# A nanobody against a Paenibacillus metallophosphoesterase: worked questions on its mutations

The target is a metallophosphoesterase from Paenibacillus, and the binder is a nanobody. Residues are numbered sequentially along each chain as shown, not by an antibody scheme.

Target sequence: MKRTIMISDIHGCIDQLNQMLHCIKFNSIDDQLILLGDYVDRGPNSKAVVDKVIELVSMHNAIALRGNHDQRLVDLINNDSALIRSKFIEHGGIQTLQSYCDINNMNNEISDEILNQAKDTIKTFLVIT

Starting nanobody, the first parent: QVQLVESGGGLAKPGGSLRLSCVATGTSSRIAPGGWYRQAPGKDRELVAEITYGGTAKYADSVKGRFTISRDDAKNAVYLQMSDLKSEDTAVYYCNINLFIPNPRYLKSRAYWGQGTRVTVSS

In silico complex, binder last:
């Protein structure tokens, strides 16, 4: 085992994550990857980042911790309230829902339909724990 | 204890079909990825097919179009439908299943391997 690699604050930036892993020549046999959280919100493709994190954990021996942005998504899915929705939106969560849901215009609101769609698609990584 | 229960192997003729099953028992944890590897006598173990948590399948070139991997999350099972079998498909097939470890603070998985299922294709 040659290296322990820690990555944080990806925020939906799947291309930057993939480029970083390529540049450091990540090798899942010799390297231990630890992902420090904040995978979602703000950036262009939170779903793709979460999918990649699940791949890294399940296939490449990574360990993924939960950050504040990830916890807000978990809270939204598990404990929904007006306050939780408001804080989630305030911290860039609309981009997260847009990456998971087939929606063109949310108007900075989270409908029950959008939330149910998100629950179905997020349930296994950030929500079920 | 987690146990992988493999079934479905045996003898087939060229052009025939077999369906391999791998079921994880003794756990409530969900399958992350699952897959099948095979090892023929005198050869290295090779990936045959794998399916991600999200349902995306990947296949070795030698089996594309003939084999189909699937999963049933309610049963914690992974299946390999093998069609148009050829003599070069003769091997011991090993199920590989990763299970998420239940932990509220981090996400991690653990790999489990089956004991192996013999598949023989002969005329």
């Amino acid at each position: 085992m040659k290296r322990t690699i820690m990555i944080s604050d990806i925020h939906g930036c799947i291309d930057q994550l993939n480029q970083m892993l390529h540049c450091i020549k990540f090798n899942s046999i010799d390297d231990q990857l630890i992902l420090l959280g904040d995978y979602v919100d703000r950036g262009p493709n939170s779903k793709a980042v979460v999918d990649k994190v699940i791949e890294l954990v399940s296939m490449h021996n990574a360990i993924a911790l939960r950050g504040n942005h990830d916890q807000r998504l978990v809270d939204l899915i598990n404990n929904d309230s007006a306050l939780i929705r408001s804080k989630f939106i305030e911290h860039g969560g609309i981009q997260t829902l847009q990456s998971y849901c087939d929606i063109n215009n949310m108007n900075n609101e989270i409908s029950d339909e959008i939330l149910n769609q998100a629950k179905d698609t997020i349930k296994t990584f950030l929500v079920i724990t | 204890q987690v146990q992988l229960v493999e079934s479905g192997g045996g003898l087939a003729k060229p052009g025939g079909s077999l369906r391999l099953s791998c079921v994880a028992t003794g756990t409530s944890s969900r399958i992350a990825p699952g897959g099948w590897y095979r090892q023929a006598p005198g050869k290295d173990r090779e990936l045959v097919a794998e399916i991600t948590y999200g349902g995306t399948a990947k296949y070795a070139d030698s089996v594309k179009g003939r084999f189909t991997i699937s999963r049933d999350d309610a049963k914690n099972a992974v299946y390999l439908q093998m069609s148009d079998l050829k003599s070069e498909d003769t091997a011991v097939y090993y199920c590989n299943i990763n299970l998420f470890i239940p932990n509220p603070r981090y996400l991690k998985s653990r790999a489990y391997w089956g004991q192996g299922t013999r598949v023989t294709v002969s005329s």

Nothing here comes from the bench: structures and binding effects alike are computed, not measured.

## Y to W at position 53, with L to E at position 107

Q: In the parent, the binder's Y53, in CDR2, rests against T124 on a target helix. Its L107, in CDR3, sits against V57 on another helix and pairs backbone to backbone with A64 on a strand. So if I introduce W at 53 and E at 107 together, does predicted binding go down?

A: Yes, it drops sharply in the prediction, and the parent stays. The model settles on no reliable placement for either new residue. A likely reason is that E107 brings a negative charge to a spot where leucine met greasy V57. W53 changes at the same time, so the blame can't be assigned.

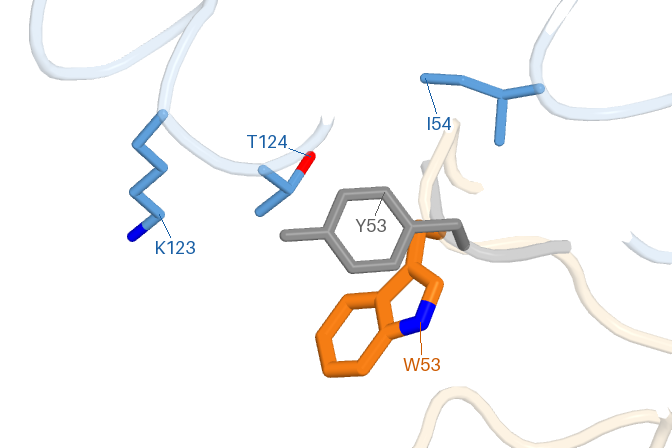
Y to W at position 53, laid onto the parent's pose, with target residues I54, K123 and T124 drawn. The close-ups each come from a single predicted structure, whose polar contacts are dashed; a bond that most other predictions lack is treated as absent in the text.

## R to L at position 30, with L to I at position 107

Q: R30, in CDR1, has no lasting contact with the target. L107 is again the residue against V57, with its backbone pairing to A64. What would you expect if R30 became L and L107 became I, and the variant were then modelled against the target?

A: Expect much weaker binding, according to the prediction. The parent is kept, and neither new residue gets a trustworthy position. Isoleucine is as greasy as leucine and about the same size, and R30 was touching nothing steadily, so the contacts don't explain so large a fall.

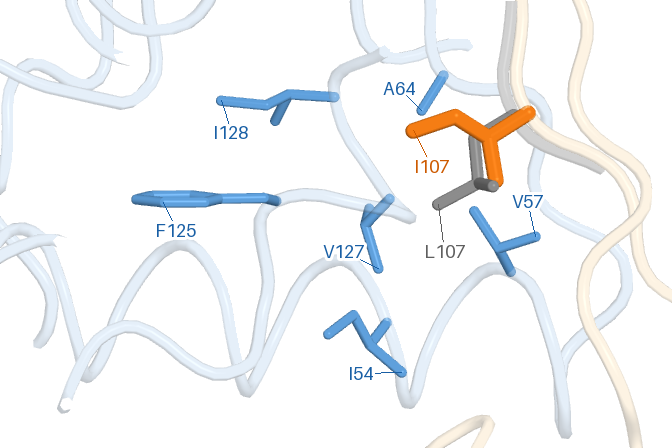
L to I at position 107, with target residues I54, V57, A64, F125, V127 and I128 drawn.

## L to E at position 107, with S to T at position 109

Q: L107 holds the place just described. Two residues along CDR3, the side chain of S109 hydrogen-bonds to the backbone of the target's V57. Is changing L107 to E and S109 to T harmful or helpful?

A: Harmful, apparently, and by a wide margin in the model. The parent stays, and no dependable contacts can be read for E107 or T109. Charge in a greasy spot is again a plausible cause. Still, E107 has now appeared twice, each time with a companion, so its own effect remains unisolated.

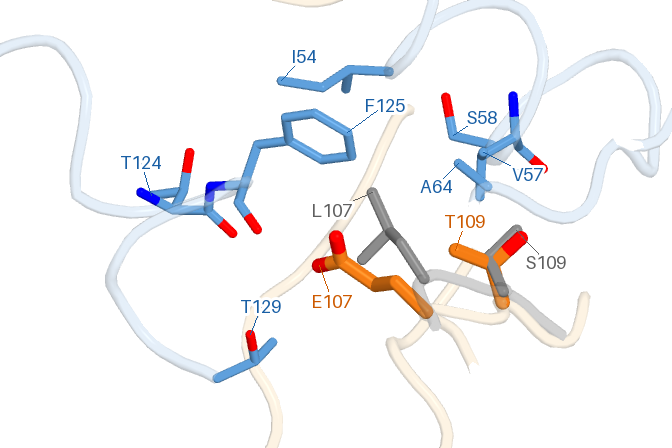
L to E at position 107 and S to T at position 109, laid onto the parent's pose, with target residues I54, V57, S58, A64, T124, F125 and T129 drawn.

## A to L at position 57

Q: The binder's A57, in CDR2, makes no lasting contact with the target. Could a larger, greasier leucine there give the binder a tighter hold?

A: No, the predicted hold stays similar, and the parent is unchanged. L57 finds no steady partner on the target either. The likely reason is simple: extra greasy surface adds little where there is nothing for it to meet.

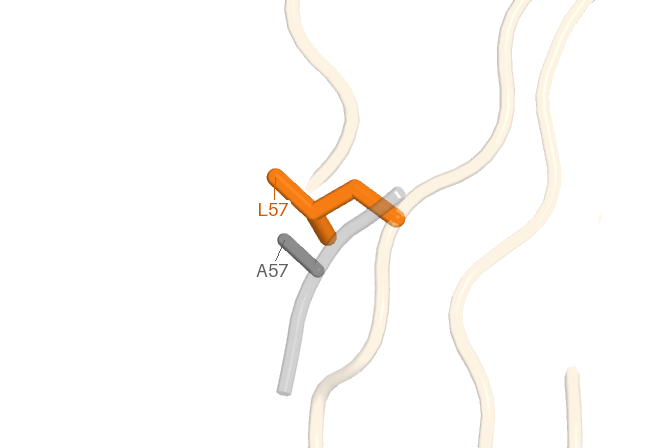
A to L at position 57, where no target residue is close enough to be drawn.

## P to A at position 102

Q: P102 lies in CDR3 but has no steady contact with the target. Gain, loss or no change from replacing it with alanine?

A: Loss, and a large one, by the model's estimate. The parent stays, and A102 has no reliable placement. As P102 touched nothing consistently, lost contacts can't account for this. Proline is stiffer than alanine, so the mutation may loosen the loop, but that is only an inference.

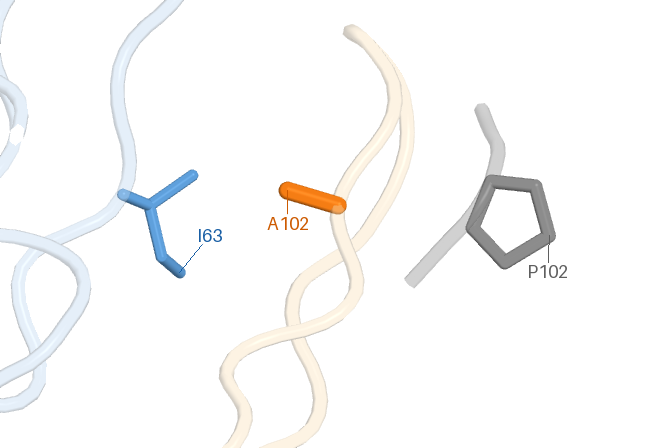
P to A at position 102, laid onto the parent's pose, with target residue I63 drawn.

## R to P at position 30, with S to R at position 109

Q: R30 is the CDR1 residue with no steady target contact, and S109 is the CDR3 residue whose side chain bonds to the backbone of V57. Quick question: do P at 30 and R at 109 make the binder hold the target better?

A: No, it is predicted to bind far worse, and the parent remains. Neither residue is placed with any certainty. Arginine is much larger than serine and carries a charge, so it may not fit where the small side chain did. The change at 30 could equally be responsible.

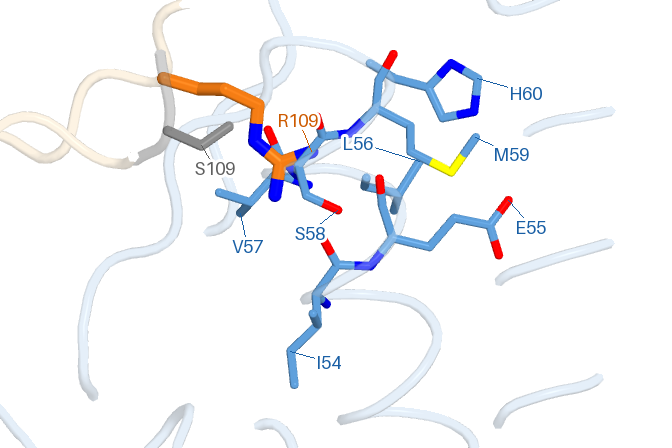
S to R at position 109, laid onto the parent's pose, with target residues I54, E55, L56, V57, S58, M59 and H60 drawn.

## N to R at position 98, with K to R at position 108

Q: Both positions are in CDR3. N98 only grazes S58 on the target, while K108 lies against I63 on a strand. So if I introduce arginine at both, does predicted binding go down?

A: No, it goes up in the prediction, and this variant becomes the new parent. R98 now hydrogen-bonds to N61 in a target loop, and R108 keeps the contact with I63. The new bond is a reasonable explanation, since arginine reaches further than asparagine. The two mutations arrive together, though, so the credit is shared.

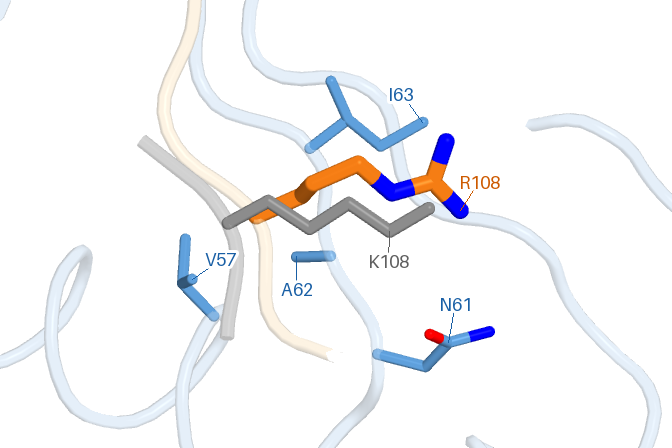
K to R at position 108, with target residues V57, N61, A62 and I63 drawn.

## S to N at position 29

Q: S29, in CDR1, has no steady contact with the target. What would you expect from asparagine there, modelled on the new parent?

A: Expect roughly unchanged binding, the prediction says, so the parent stays. N29 also touches nothing consistently. Elsewhere, the binder's R105 gains a backbone-to-backbone hydrogen bond with the target's R66, yet that brings no clear benefit. Swapping one small polar residue for another away from the target probably matters little.

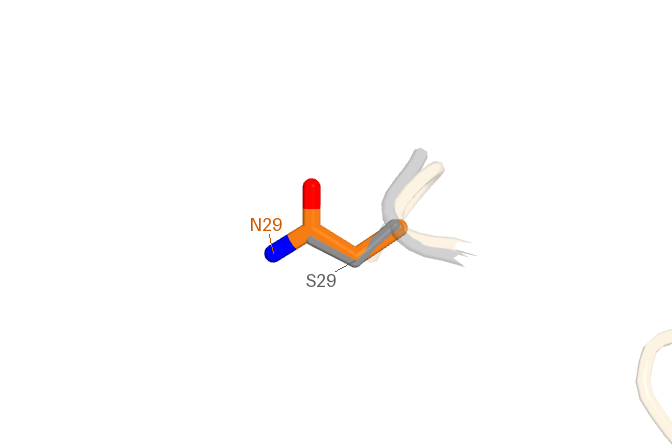
S to N at position 29, where no target residue is close enough to be drawn.

## P to A at position 102, on the parent carrying R98 and R108

Q: Here is an earlier mutation again, on a different background. P102 still has no steady target contact. Is alanine harmful or helpful now?

A: Helpful, apparently: predicted binding improves, and the variant becomes the parent. A102 lightly brushes I128 and T129. The backbones of P104 and R105 both now hydrogen-bond with R66, while Y106 gives up its contact with I63. The bonds to R66 may outweigh that loss. The same mutation fell badly on the first parent, so its effect seems to depend on the rest of the binder.

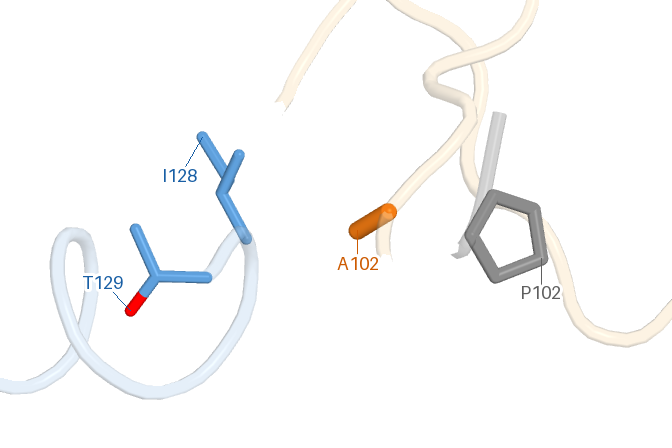
P to A at position 102, with target residues I128 and T129 drawn.

## F to K at position 100, with P to F at position 104

Q: F100, in CDR3, nestles against I54, V57 and S58 on a target helix. P104 hydrogen-bonds to R66 through its backbone. Could K at 100 and F at 104 give the binder a tighter hold?

A: No, a much looser hold is predicted, and the parent stays. Neither new residue has a dependable position. Lysine swaps an aromatic ring for a charged chain beside I54 and V57, which likely costs greasy contact. The change at 104 may contribute too.

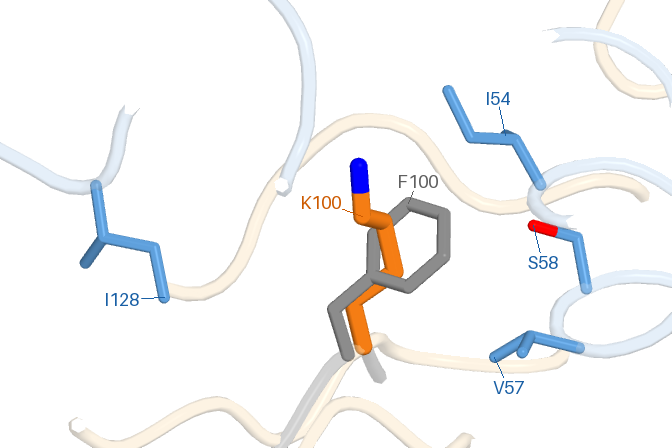
F to K at position 100, with target residues I54, V57, S58 and I128 drawn.

## F to I at position 100

Q: F100 has the same three neighbors, I54, V57 and S58, and this time it changes alone. Gain, loss or no change from isoleucine?

A: Loss, a large one in the prediction, and the parent stays. The modelled binder shifts on the target: I100 now meets R3, I5 and I24 and pairs by backbone with T4 and M6. The contacts of A32 and P33 with S58 vanish, as does P104's bond to R66. Isoleucine is greasy but has no ring, so the aromatic side chain probably helps hold the original placement.

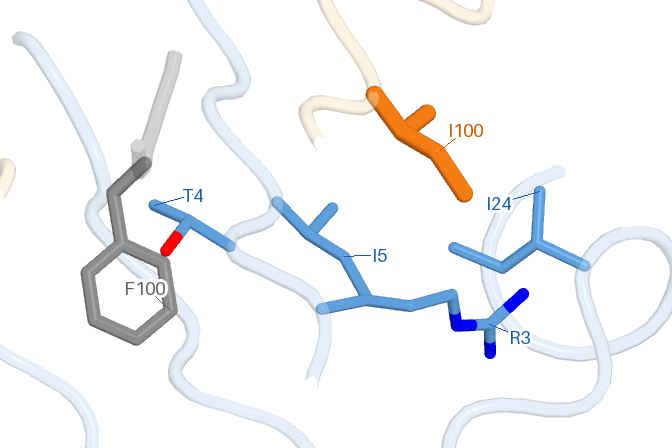
F to I at position 100, with the old binder laid onto the new pose and target residues R3, T4, I5 and I24 drawn.

## L to I at position 107

Q: In the current parent, L107 touches V57 and I128 and keeps its backbone pairing with A64. Quick question: does isoleucine, now on its own, make the binder hold the target better?

A: No, predicted binding stays about the same, so the parent is kept. I107 touches V57, A64, V127 and I128, and the backbone pairing survives. Y53 also gains V127, and Y106 regains I63. Similar size and greasiness probably make the two residues interchangeable here. The earlier fall with L30 therefore can't simply be charged to I107, though the parent was different then.

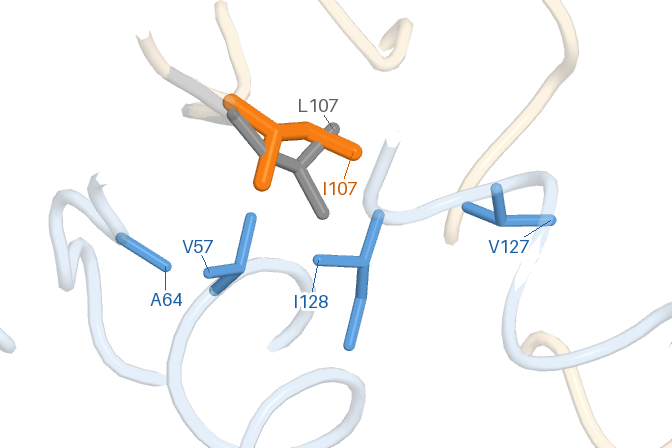
L to I at position 107, with target residues V57, A64, V127 and I128 drawn.

## F to D at position 100, with A to T at position 102

Q: F100 sits against I54, V57 and S58, and A102 only brushes I128 and T129. So if I introduce D at 100 and T at 102, does predicted binding go down?

A: Yes, it falls steeply in the model, and the parent stays. Neither residue is placed reliably. Aspartate loses the ring and adds a negative charge among greasy neighbors, a likely cause, although T102 comes along with it.

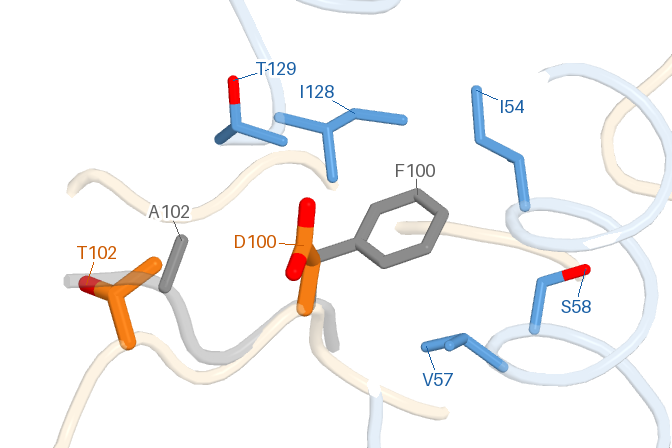
F to D at position 100 and A to T at position 102, laid onto the parent's pose, with target residues I54, V57, S58, I128 and T129 drawn.

## Y to F at position 53, with Y to D at position 106

Q: Y53 now touches I54 and T124, and Y106, in CDR3, lies against L65 on a target strand. What would you expect if Y53 became F and Y106 became D?

A: Expect far weaker binding, on the model's evidence. The parent stays, with no firm placement for either residue. F53 loses only a hydroxyl, whereas D106 puts a charge where a ring met leucine. That makes D106 the likelier culprit, but the pair was never separated.

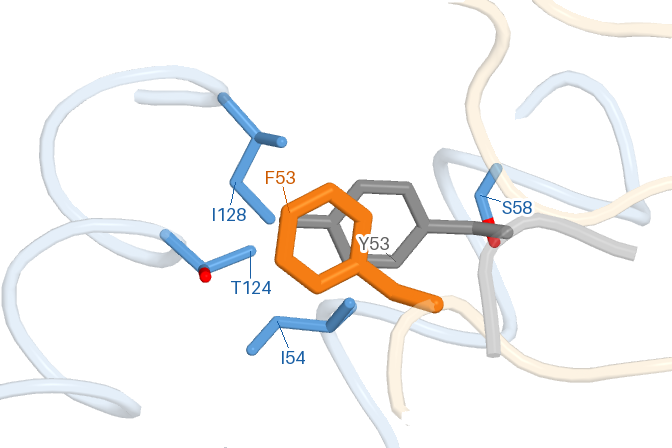
Y to F at position 53, with target residues I54, S58, T124 and I128 drawn.

## R to E at position 98, with Y to I at position 106

Q: R98 hydrogen-bonds to the target's N61, and Y106 rests against L65. Is putting E at 98 and I at 106 harmful or helpful?

A: Harmful, apparently, with a large predicted drop, and the parent stays. Neither residue's contacts can be trusted. E98 is shorter than arginine and opposite in charge, so the bond to N61 may be lost. I106 gives up an aromatic ring, and either change could be to blame.

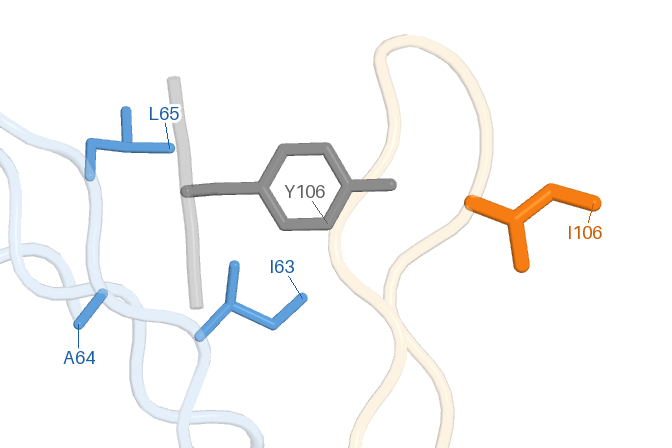
Y to I at position 106, laid onto the parent's pose, with target residues I63, A64 and L65 drawn.

## P to Y at position 33, with R to Y at position 105

Q: P33, in CDR1, touches S58 and M59 on a target helix. R105, in CDR3, pairs backbone to backbone with R66. Could tyrosine at both positions give the binder a tighter hold?

A: Yes, a tighter hold is predicted, and this variant becomes the parent. Y33 keeps M59 but not S58, and Y105 keeps the backbone pairing with R66. The contacts hardly explain the gain, and the two tyrosines can't be judged apart.

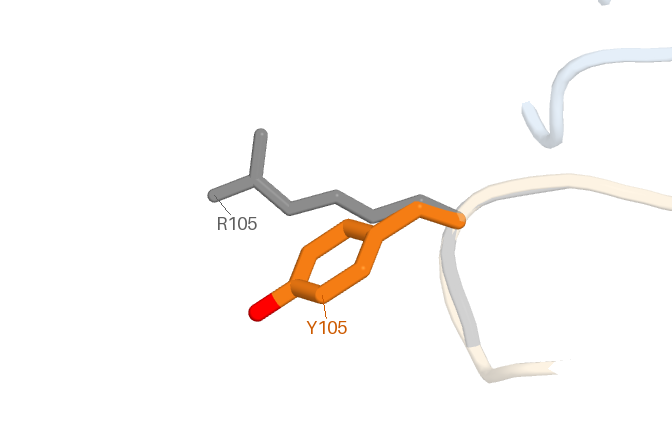
R to Y at position 105, where no target residue is close enough to be drawn.

## The final design

The last parent is the best design overall, and its predicted binding is far better than that of the starting nanobody. It carries Y33, R98, A102, Y105 and R108.

Final nanobody: QVQLVESGGGLAKPGGSLRLSCVATGTSSRIAYGGWYRQAPGKDRELVAEITYGGTAKYADSVKGRFTISRDDAKNAVYLQMSDLKSEDTAVYYCNIRLFIANPYYLRSRAYWGQGTRVTVSS

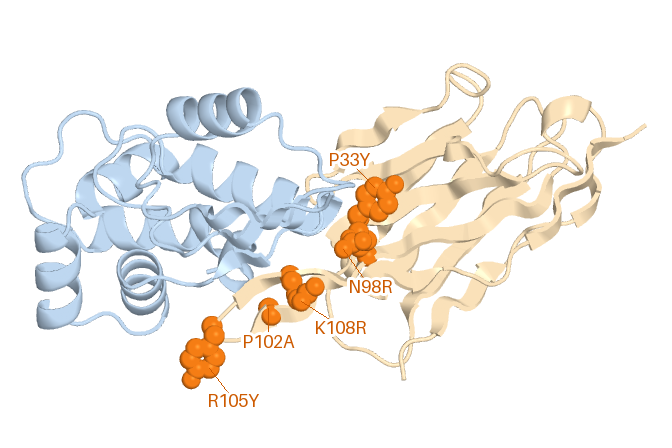
The whole final complex, with the target in pale blue, the binder in pale orange, and the side chains that differ from the start as orange spheres.

## What this target wants from a binder

The predictions favor a CDR3 that does most of the work. At position 100 they favor phenylalanine, set against V57 and S58. Isoleucine alone is enough to displace the binder, and lysine and aspartate also fail, though each in company.

Position 107 wants a greasy side chain facing V57 and I128. Leucine and isoleucine look equivalent on the later parent, while glutamate appears only in variants that fall sharply. At 106, tyrosine against L65 is the safe choice, since aspartate and isoleucine both sit in losing pairs. Serine at 109, bonded to the backbone of V57, is also best left alone, with the same caution about paired changes.

Arginine suits 98, where it bonds to N61, and 108, where it lies against I63, but the two were only tested together. Backbone bonds from 104 and 105 to R66 accompany the better designs. Alanine at 102 helps only on the later background.

Outside CDR3, Y53 is worth keeping beside I54 and F125, and Y33 meets M59. Positions 29 and 57 offer little to gain from the changes tried. Above all, the predictions advise against negative charge at 98, 100, 106 and 107, although every such test included a second mutation.